The target is a peroxidase from Actinomycetota, possibly a single domain of the enzyme. The site combines a largely hydrophobic helical surface with a charged loop near the end of the chain. The binder is a nanobody of 125 residues.

Target sequence: MKITAPISAHPPRRDSTMSTHDRPQFAGLGESRVGIRAVLQERPSKYMMLMSFAQEILREDSHLSAVDREVIAAYTSKLNGCEYCCGSHTEFATSLGASDTDRAMIESGVTDGHRLAALLAYVKKLTLTPSAISESDKQAVHAAGFSEEELKDAIAVCAAFNLFNRIVEGHGIAPHESYVQDAKMINTHGYDRRR

Starting nanobody: QVQLVESGGGVVQTGDSLMLSCTVSGHLGGSYVTGWFRQTPRKQREFVAAIYSFWDITIYGNSVKGRFTVSRDNAKNMVYLRMNSLKPEDTAVYFCAVKLLGGYDASDPEYYRYWGQGTQVTVSS

The two are predicted to dock like this:
Amino acid sequence: MKITAPISAHPPRRDSTMSTHDRPQFAGLGESRVGIRAVLQERPSKYMMLMSFAQEILREDSHLSAVDREVIAAYTSKLNGCEYCCGSHTEFATSLGASDTDRAMIESGVTDGHRLAALLAYVKKLTLTPSAISESDKQAVHAAGFSEEELKDAIAVCAAFNLFNRIVEGHGIAPHESYVQDAKMINTHGYDRRR
Amino acid sequence: QVQLVESGGGVVQTGDSLMLSCTVSGHLGGSYVTGWFRQTPRKQREFVAAIYSFWDITIYGNSVKGRFTVSRDNAKNMVYLRMNSLKPEDTAVYFCAVKLLGGYDASDPEYYRYWGQGTQVTVSS
Repeated sequence: MKITAPISAHPPRRDSTMSTHDRPQFAGLGESRVGIRAVLQERPSKYMMLMSFAQEILREDSHLSAVDREVIAAYTSKLNGCEYCCGSHTEFATSLGASDTDRAMIESGVTDGHRLAALLAYVKKLTLTPSAISESDKQAVHAAGFSEEELKDAIAVCAAFNLFNRIVEGHGIAPHESYVQDAKMINTHGYDRRR
Repeated sequence: QVQLVESGGGVVQTGDSLMLSCTVSGHLGGSYVTGWFRQTPRKQREFVAAIYSFWDITIYGNSVKGRFTVSRDNAKNMVYLRMNSLKPEDTAVYFCAVKLLGGYDASDPEYYRYWGQGTQVTVSS
């Protein structure tokens, strides 16, 4: 006997290793609210200001393009194993025009030969061992042709996504296919609808 | 600079529905929260509902949950309060108010910087 149609009565899964039995459940989040919206809806006085912070870091004036900042955000999220943030910010970057090479780098975590490689090396060390950051790390970024202002802006994105990854993973937020609709809205209007 | 104008108030019967509108004009300079509050002559101002300008986030007072719905139309700079299953105790002057986004609870009127003039809703028994 073969399968009835439809085969997929549920939203498509991105990764079967996302076991829901391992993720914490919180009474205030509710099962019908998905993604970061669940956290925002439950405690907006705590978290809605972070959308203005995200707007400032990711969309307002910067020495890095919005595409580059979303790529750095997704890479930071990859380093921390935050599948929701990695997936969503990869999609946001793609909607802004990120290349196949950008997406492949995020998916693999291999930065060799990537146009942002020196910034991503700094971001990796800053994410994994922040107290080990040194002057030689800064000089390696400059030797690759990035300015001090570009490095400061990459640091800001990295720090922001270390915060966001912890909020998301700490609340047990799983990947969700809403990324595509969120990408369209955010790339049109920004993170706090200033546009 | 910011101006708020409520409309849609009136006299209705118990069980009726009514929709209030709040037009927000002027420059707010950032993300904001639009709140609805109501006041009767002998009581303190009561929180009714609020909507954030972004992320489809809404908050309701306990007395109106399930009966009232707040929504917005950003293209028109309008916020709506749909009031269903109205009761005599919903009789009040209804105000819309705006605050910039901050860490404080959207239900606290003290943190709302800009207020409309109010619109009367009267629910007859």

Numbering is sequential along each chain and follows no antibody scheme. All structures and binding changes here are computed, not measured in the lab.

At the start, the binder's CDR2 lays Tyr52, Trp55, Ile57 and Ile59 against the target's helices, and Phe54 against the target stretch from Met185 to Arg193. Binder Ser31 hydrogen-bonds to target Asp192, while binder Leu101 rests on target Met48 and Met49. Each design is compared with the incumbent, the best design so far.

## Design 1

Would Ser31Gly + Ser53Val + Arg113Asp be considered affinity-maturing? Yes, predicted affinity rises, and this becomes the incumbent.

In CDR1, Gly31 gives up serine's hydrogen bonds to target Asp192, while Val53 and Asp113 make no steady contact. Elsewhere, binder Trp55, Ile57 and Tyr104 gain packing on target Tyr191, Met48 and Met49 respectively, and Leu101 loses its own. The benefit may be indirect, through resettled loops.

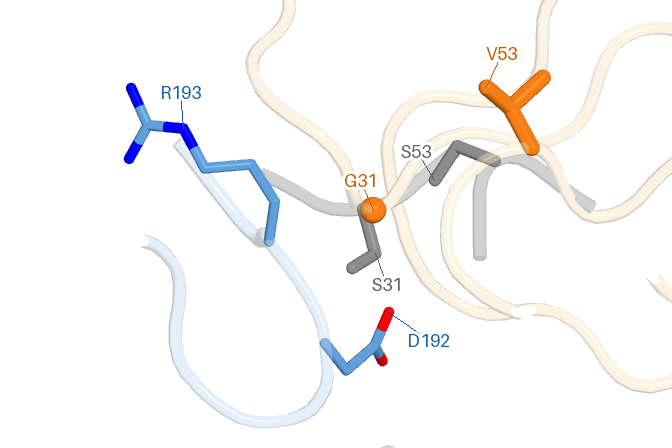
Ser31Gly + Ser53Val in an overlay near target Asp192 and Arg193, with old side chains gray, new ones orange and target residues blue. Only one of the repeated predictions is pictured each time, with dashes for its possible hydrogen bonds; the discussion ignores those that don't recur across predictions.

## Design 2

Gain, loss or no change from Val53Asn + Phe54Ser? A predicted gain, and both substitutions carry forward.

Asn53 hydrogen-bonds to the backbone of target Asp192, which valine's side chain cannot do. Ser54 trades phenylalanine's broad packing on target Met185, His189, Gly190 and Tyr191 for contact with Asp192, and binder Trp55 picks up target Ile36. Small polar residues may suit this charged loop, though neither substitution is tested alone.

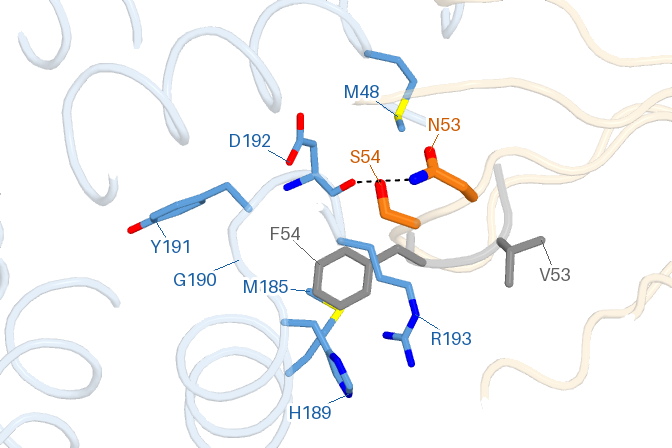
Val53Asn + Phe54Ser beside target Met185, Tyr191 and Asp192.

## Design 3

Does Trp55Ser + Asp56Val leave binding intact? No, predicted binding is severely impaired, and the incumbent stays.

The variant yields no reliable pose. In the incumbent, Trp55 packs on target Ile36, Arg37, Leu40, Met48, Met51, Met185 and Ile186 and hydrogen-bonds to the Tyr191 backbone, while Asp56 bonds through its backbone to target Arg33. Serine probably leaves the greasy pocket empty, although Val56 may contribute.

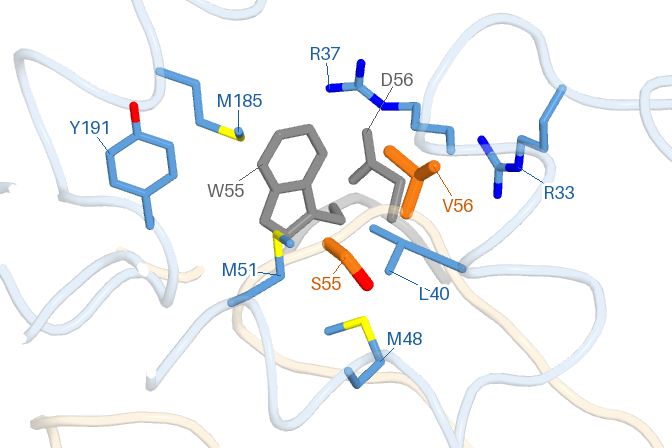
Trp55Ser + Asp56Val in an overlay with target Arg33, Leu40 and Met51.

## Design 4

How does Gly30Asn + Trp55Leu bind compared with the incumbent? It is predicted to bind much more weakly and is dropped.

The model cannot place this variant with confidence. Gly30 only grazes target Asp192 and Arg194, so suspicion falls on position 55. Leucine is hydrophobic but lacks tryptophan's broad ring and hydrogen-bond donor, suggesting that greasiness alone is insufficient.

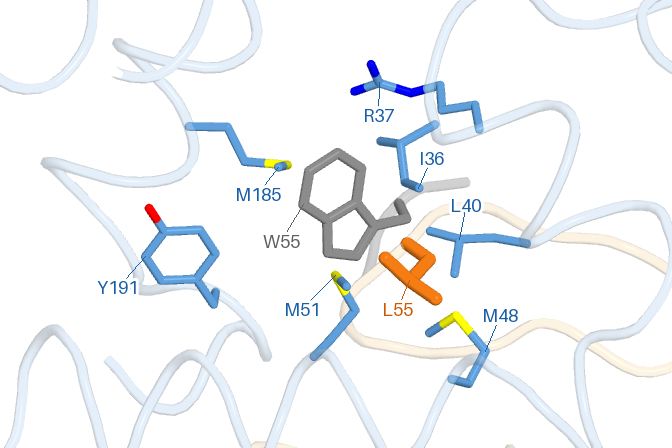
Trp55Leu in an overlay with target Leu40, Met51 and Tyr191.

## Design 5

Would Gly29Asp + Trp55Phe count as affinity-maturing? No, it erodes predicted affinity and is set aside.

Phe55 still packs on target Arg37, Leu40, Met51 and Met185, but loses Ile36, Met48, Ile186 and the bond to Tyr191. Asp29 also forfeits glycine's backbone hydrogen bond to target Arg194. A single aromatic ring appears to replace tryptophan only in part.

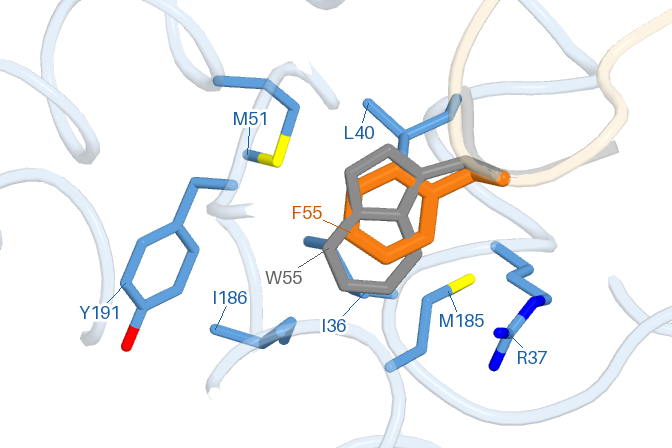
Trp55Phe among target Arg37, Leu40, Met51 and Met185.

## Design 6

Gain, loss or no change from Gly29Ser + Tyr52Arg? A large predicted loss, so the incumbent holds.

No trustworthy pose emerges. The incumbent's Tyr52 lies on target Pro44 and Met48, a nonpolar patch likely to prefer a ring to a charge. Replacing Gly29 may also disturb its backbone bond to target Arg194.

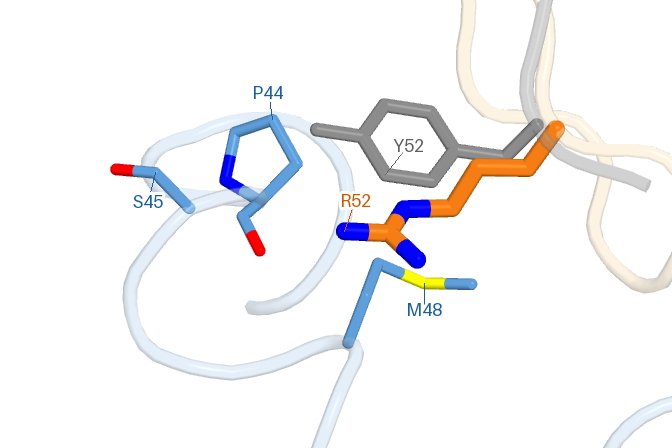
Tyr52Arg in an overlay with target Pro44, Ser45 and Met48.

## Design 7

Does Gly31Ser + Ser54Asn preserve binding? No, predicted binding falls sharply, and neither substitution is kept.

Ser31 adds a hydrogen bond to target Ser52, and Asn54 touches target Met48 as well as Asp192. However, binder Asn53 loses its bond to Asp192, and binder Ile59 and Asn74 leave target Pro44 and Arg193 respectively. Slightly larger side chains may gain local contacts at their neighbours' expense.

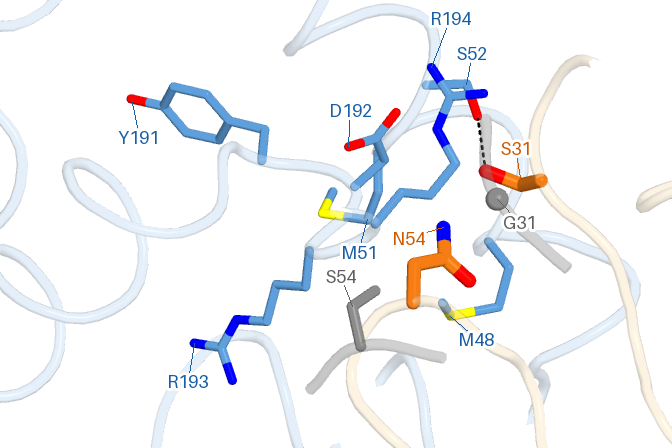
Gly31Ser + Ser54Asn near target Met48, Ser52 and Asp192.

## Design 8

How does Gly31Ile + Tyr52Glu + Gly102Leu compare with the incumbent? Its predicted binding is far weaker, and it is discarded.

Its placement is uncertain. Glutamate replaces the ring covering target Pro44 and Met48 with a charge. Bulk also arrives where Gly31 skims target Ser52 and Asp192, and where Gly102 skims target Met49. Either charge or crowding could be responsible.

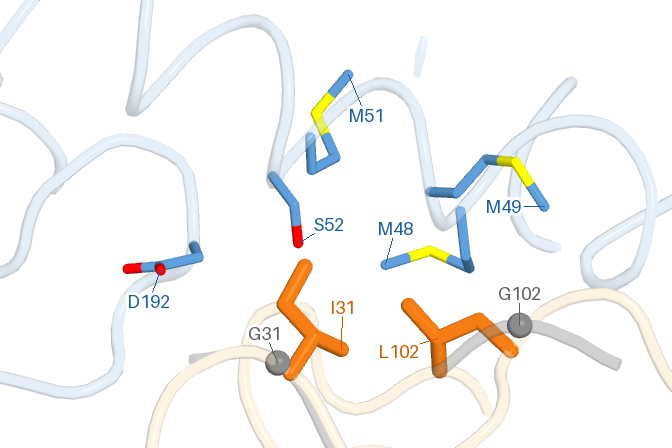
Gly31Ile + Gly102Leu near target Met49, Ser52 and Asp192.

## Design 9

Would Ser54Arg + Ile59Ala + Leu101His mature affinity? No, predicted affinity drops steeply, leaving the incumbent in place.

There is no dependable pose to inspect. Alanine shortens the side chain that rests on target Pro44, histidine replaces the leucine on target Met48 and Met49, and arginine may crowd target Asp192. Their effects cannot be separated.

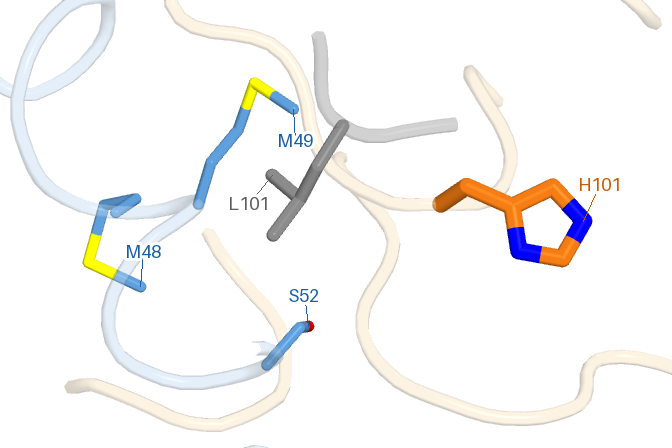
Leu101His in an overlay with target Met48, Met49 and Ser52.

## Design 10

Gain, loss or no change from Gly102Pro + Tyr104Asn? A predicted gain, giving a new incumbent.

In CDR3, Pro102 packs on target Met48 and Met49, where glycine merely brushed Met49. Its compact nonpolar ring plausibly suits the methionines and may stiffen the loop. Asn104 lightly touches target Ser45, replacing a tyrosine with no steady contact. The gain comes even though binder Asn53 swaps its Asp192 bond for packing on target Arg193.

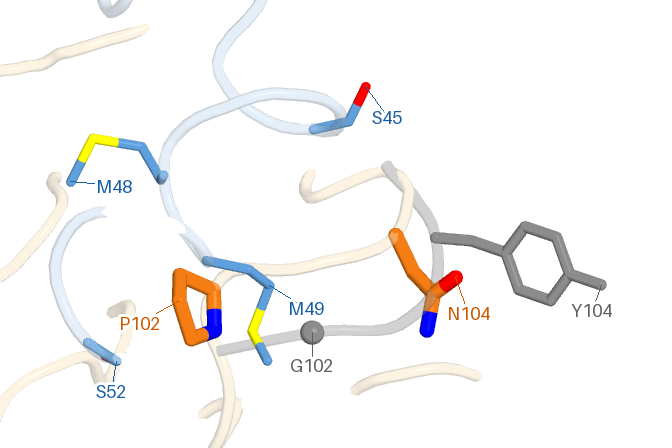
Gly102Pro + Tyr104Asn in an overlay with target Ser45, Met48 and Met49.

## Design 11

Does Thr58Gln + Asp105Leu leave binding intact? No, it badly impairs predicted binding and is rejected.

Gln58 keeps the backbone bond to target Gln41, and Leu105, like the aspartate, just grazes target Ser45. Yet the pose shifts, with binder Asn53 leaving target Arg193 and binder Asp56 losing its bond to target Arg33. The substituted residues' own contacts do not explain the loss.

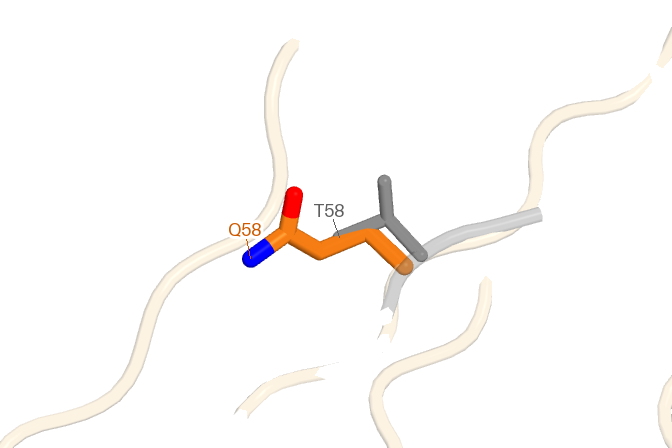
Thr58Gln, with no target residue close enough to draw.

## Design 12

How does Leu101Lys + Tyr111Asn bind relative to the incumbent? It is predicted to bind more tightly and takes over.

Position 101 only brushes target Met49 before and after, and position 111 has no steady contact either way. Binder Asn53 leaves target Arg193 and regains its bond to the Asp192 backbone. Any benefit looks indirect, and the contacts give no clear cause.

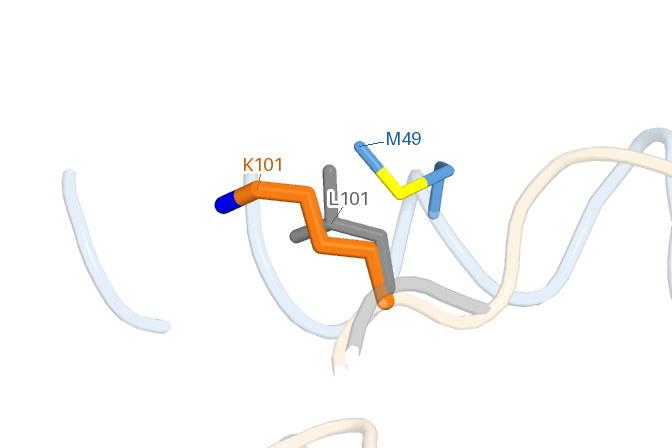
Leu101Lys beside target Met49.

## Design 13

Would Asn53Ser + Ser54Arg be an affinity-maturing change? No, predicted affinity erodes greatly, and the incumbent remains.

Arg54 forms a salt bridge with target Asp192 but sits near the like-charged target Arg194. Ser53 makes no steady contact, binder Gly31 loses a backbone bond to Asp192, and binder Trp55 slips off target Met185 and Ile186. The salt bridge seems to cost more in fit than it returns.

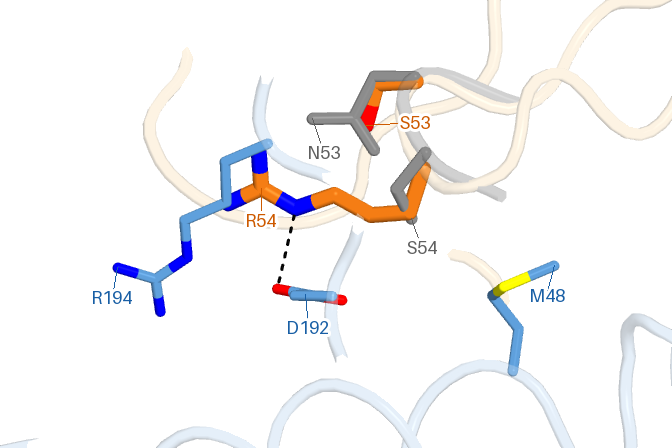
Asn53Ser + Ser54Arg in an overlay with target Asp192 and Arg194.

## Design 14

Gain, loss or no change from Asn53Arg + Trp55Tyr + Gly103Leu? A heavy predicted loss, so none is retained.

The model finds no convincing pose. Arginine replaces the asparagine bonded to target Asp192, bringing positive charge toward target Arg193. Tyrosine shrinks the ring in the pocket, and leucine adds bulk where Gly103 skirts target Ser45 and Met49. Any of these could contribute.

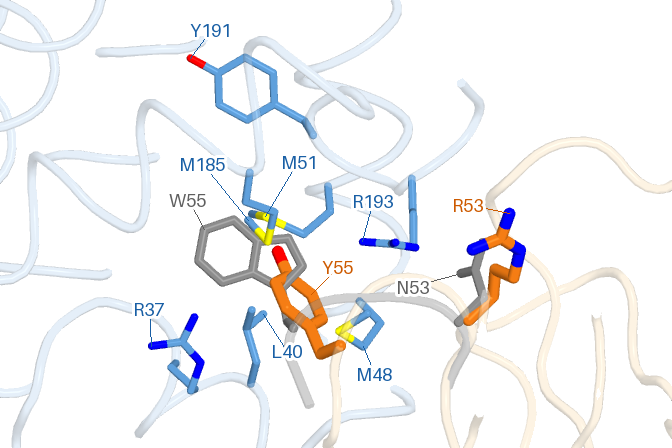
Asn53Arg + Trp55Tyr in an overlay with target Leu40, Tyr191 and Arg193.

## Design 15

Does binding survive Tyr52Pro + Ile57Asn? No, it is predicted to suffer severely, and the incumbent stands.

No pose is credible. The incumbent's Ile57 packs on target Leu40, Gln41, Pro44 and Met48, sharing Pro44 and Met48 with binder Tyr52. A polar amide and a short proline probably cover this patch poorly, and proline may distort CDR2.

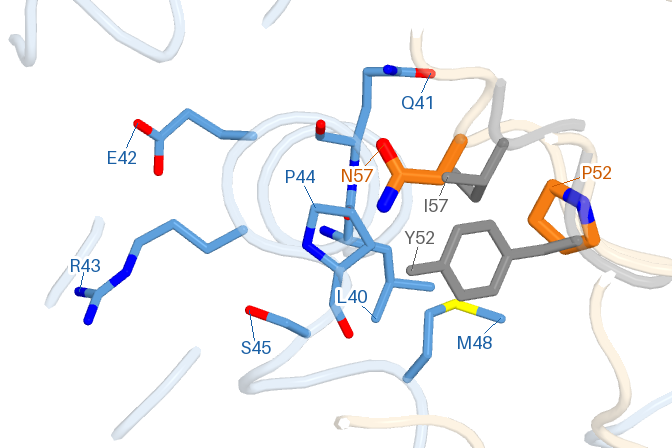
Tyr52Pro + Ile57Asn in an overlay with target Leu40, Pro44 and Met48.

## Design 16

How does Trp55Tyr + Gly103Trp bind compared with the incumbent? Far more weakly, by prediction, so it is not adopted.

Tyr55 keeps the hydrogen bonds to target Arg37 and Tyr191 and packs on Leu40, Met51 and Ile186, but loses packing on Ile36, Arg37 and Met185. Trp103 gains packing on target Met49, while binder Asn53 loses its Asp192 bond. Hydrogen bonds apparently cannot replace a filled pocket, though Trp103 may share the blame.

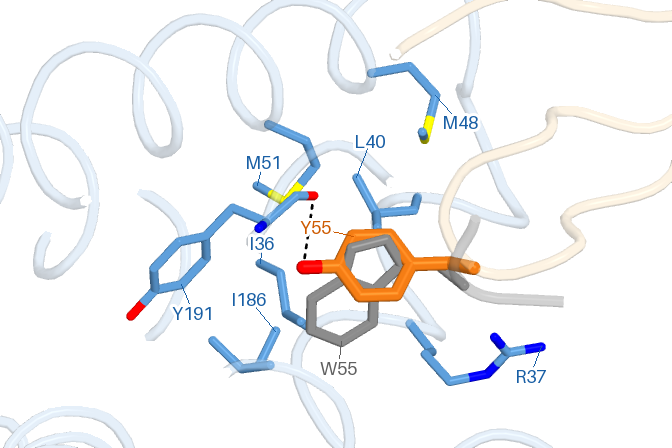
Trp55Tyr among target Arg37, Leu40, Ile186 and Tyr191.

## What the target wants

Design 12 is the best overall, with a confidently modelled interface and far stronger predicted binding than the start. It carries Ser31Gly + Ser53Asn + Phe54Ser + Leu101Lys + Gly102Pro + Tyr104Asn + Tyr111Asn + Arg113Asp.

Final nanobody: QVQLVESGGGVVQTGDSLMLSCTVSGHLGGGYVTGWFRQTPRKQREFVAAIYNSWDITIYGNSVKGRFTVSRDNAKNMVYLRMNSLKPEDTAVYFCAVKLKPGNDASDPENYDYWGQGTQVTVSS

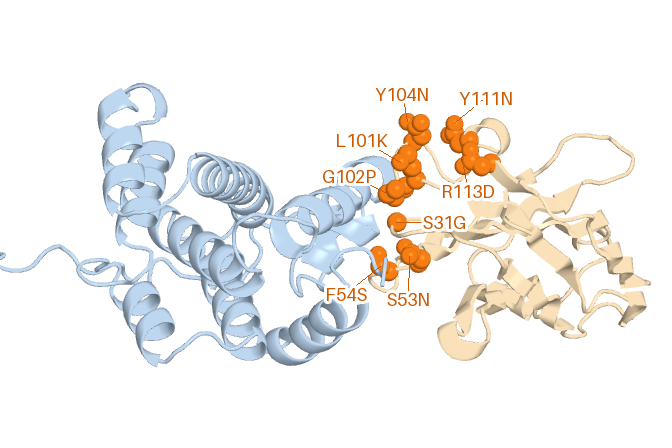
The whole final complex, with the target pale blue, the binder pale orange and side chains that differ from the start as orange spheres.

Because substitutions always come in groups, preferences at single positions are inferences. The predictions favor an interface carried by CDR2 and anchored by Trp55, which fills the pocket of target Ile36, Arg37, Leu40, Met51, Met185 and Ile186 and bonds to the Tyr191 backbone. Beside it, they favor aromatic Tyr52 and aliphatic Ile57 over target Pro44 and Met48, with Thr58's backbone bonded to target Gln41. In CDR3, compact Pro102 suits target Met48 and Met49. Against target Asp192, they favor small residues, namely Gly31 for its backbone bond and polar Asn53 and Ser54.

The predictions argue against anything smaller than tryptophan at binder position 55, charge at 52, a polar residue at 57, arginine at 53 or 54, and added bulk at 31 or 103. A new hydrogen bond or salt bridge is not expected to help if it unsettles the contacts around it.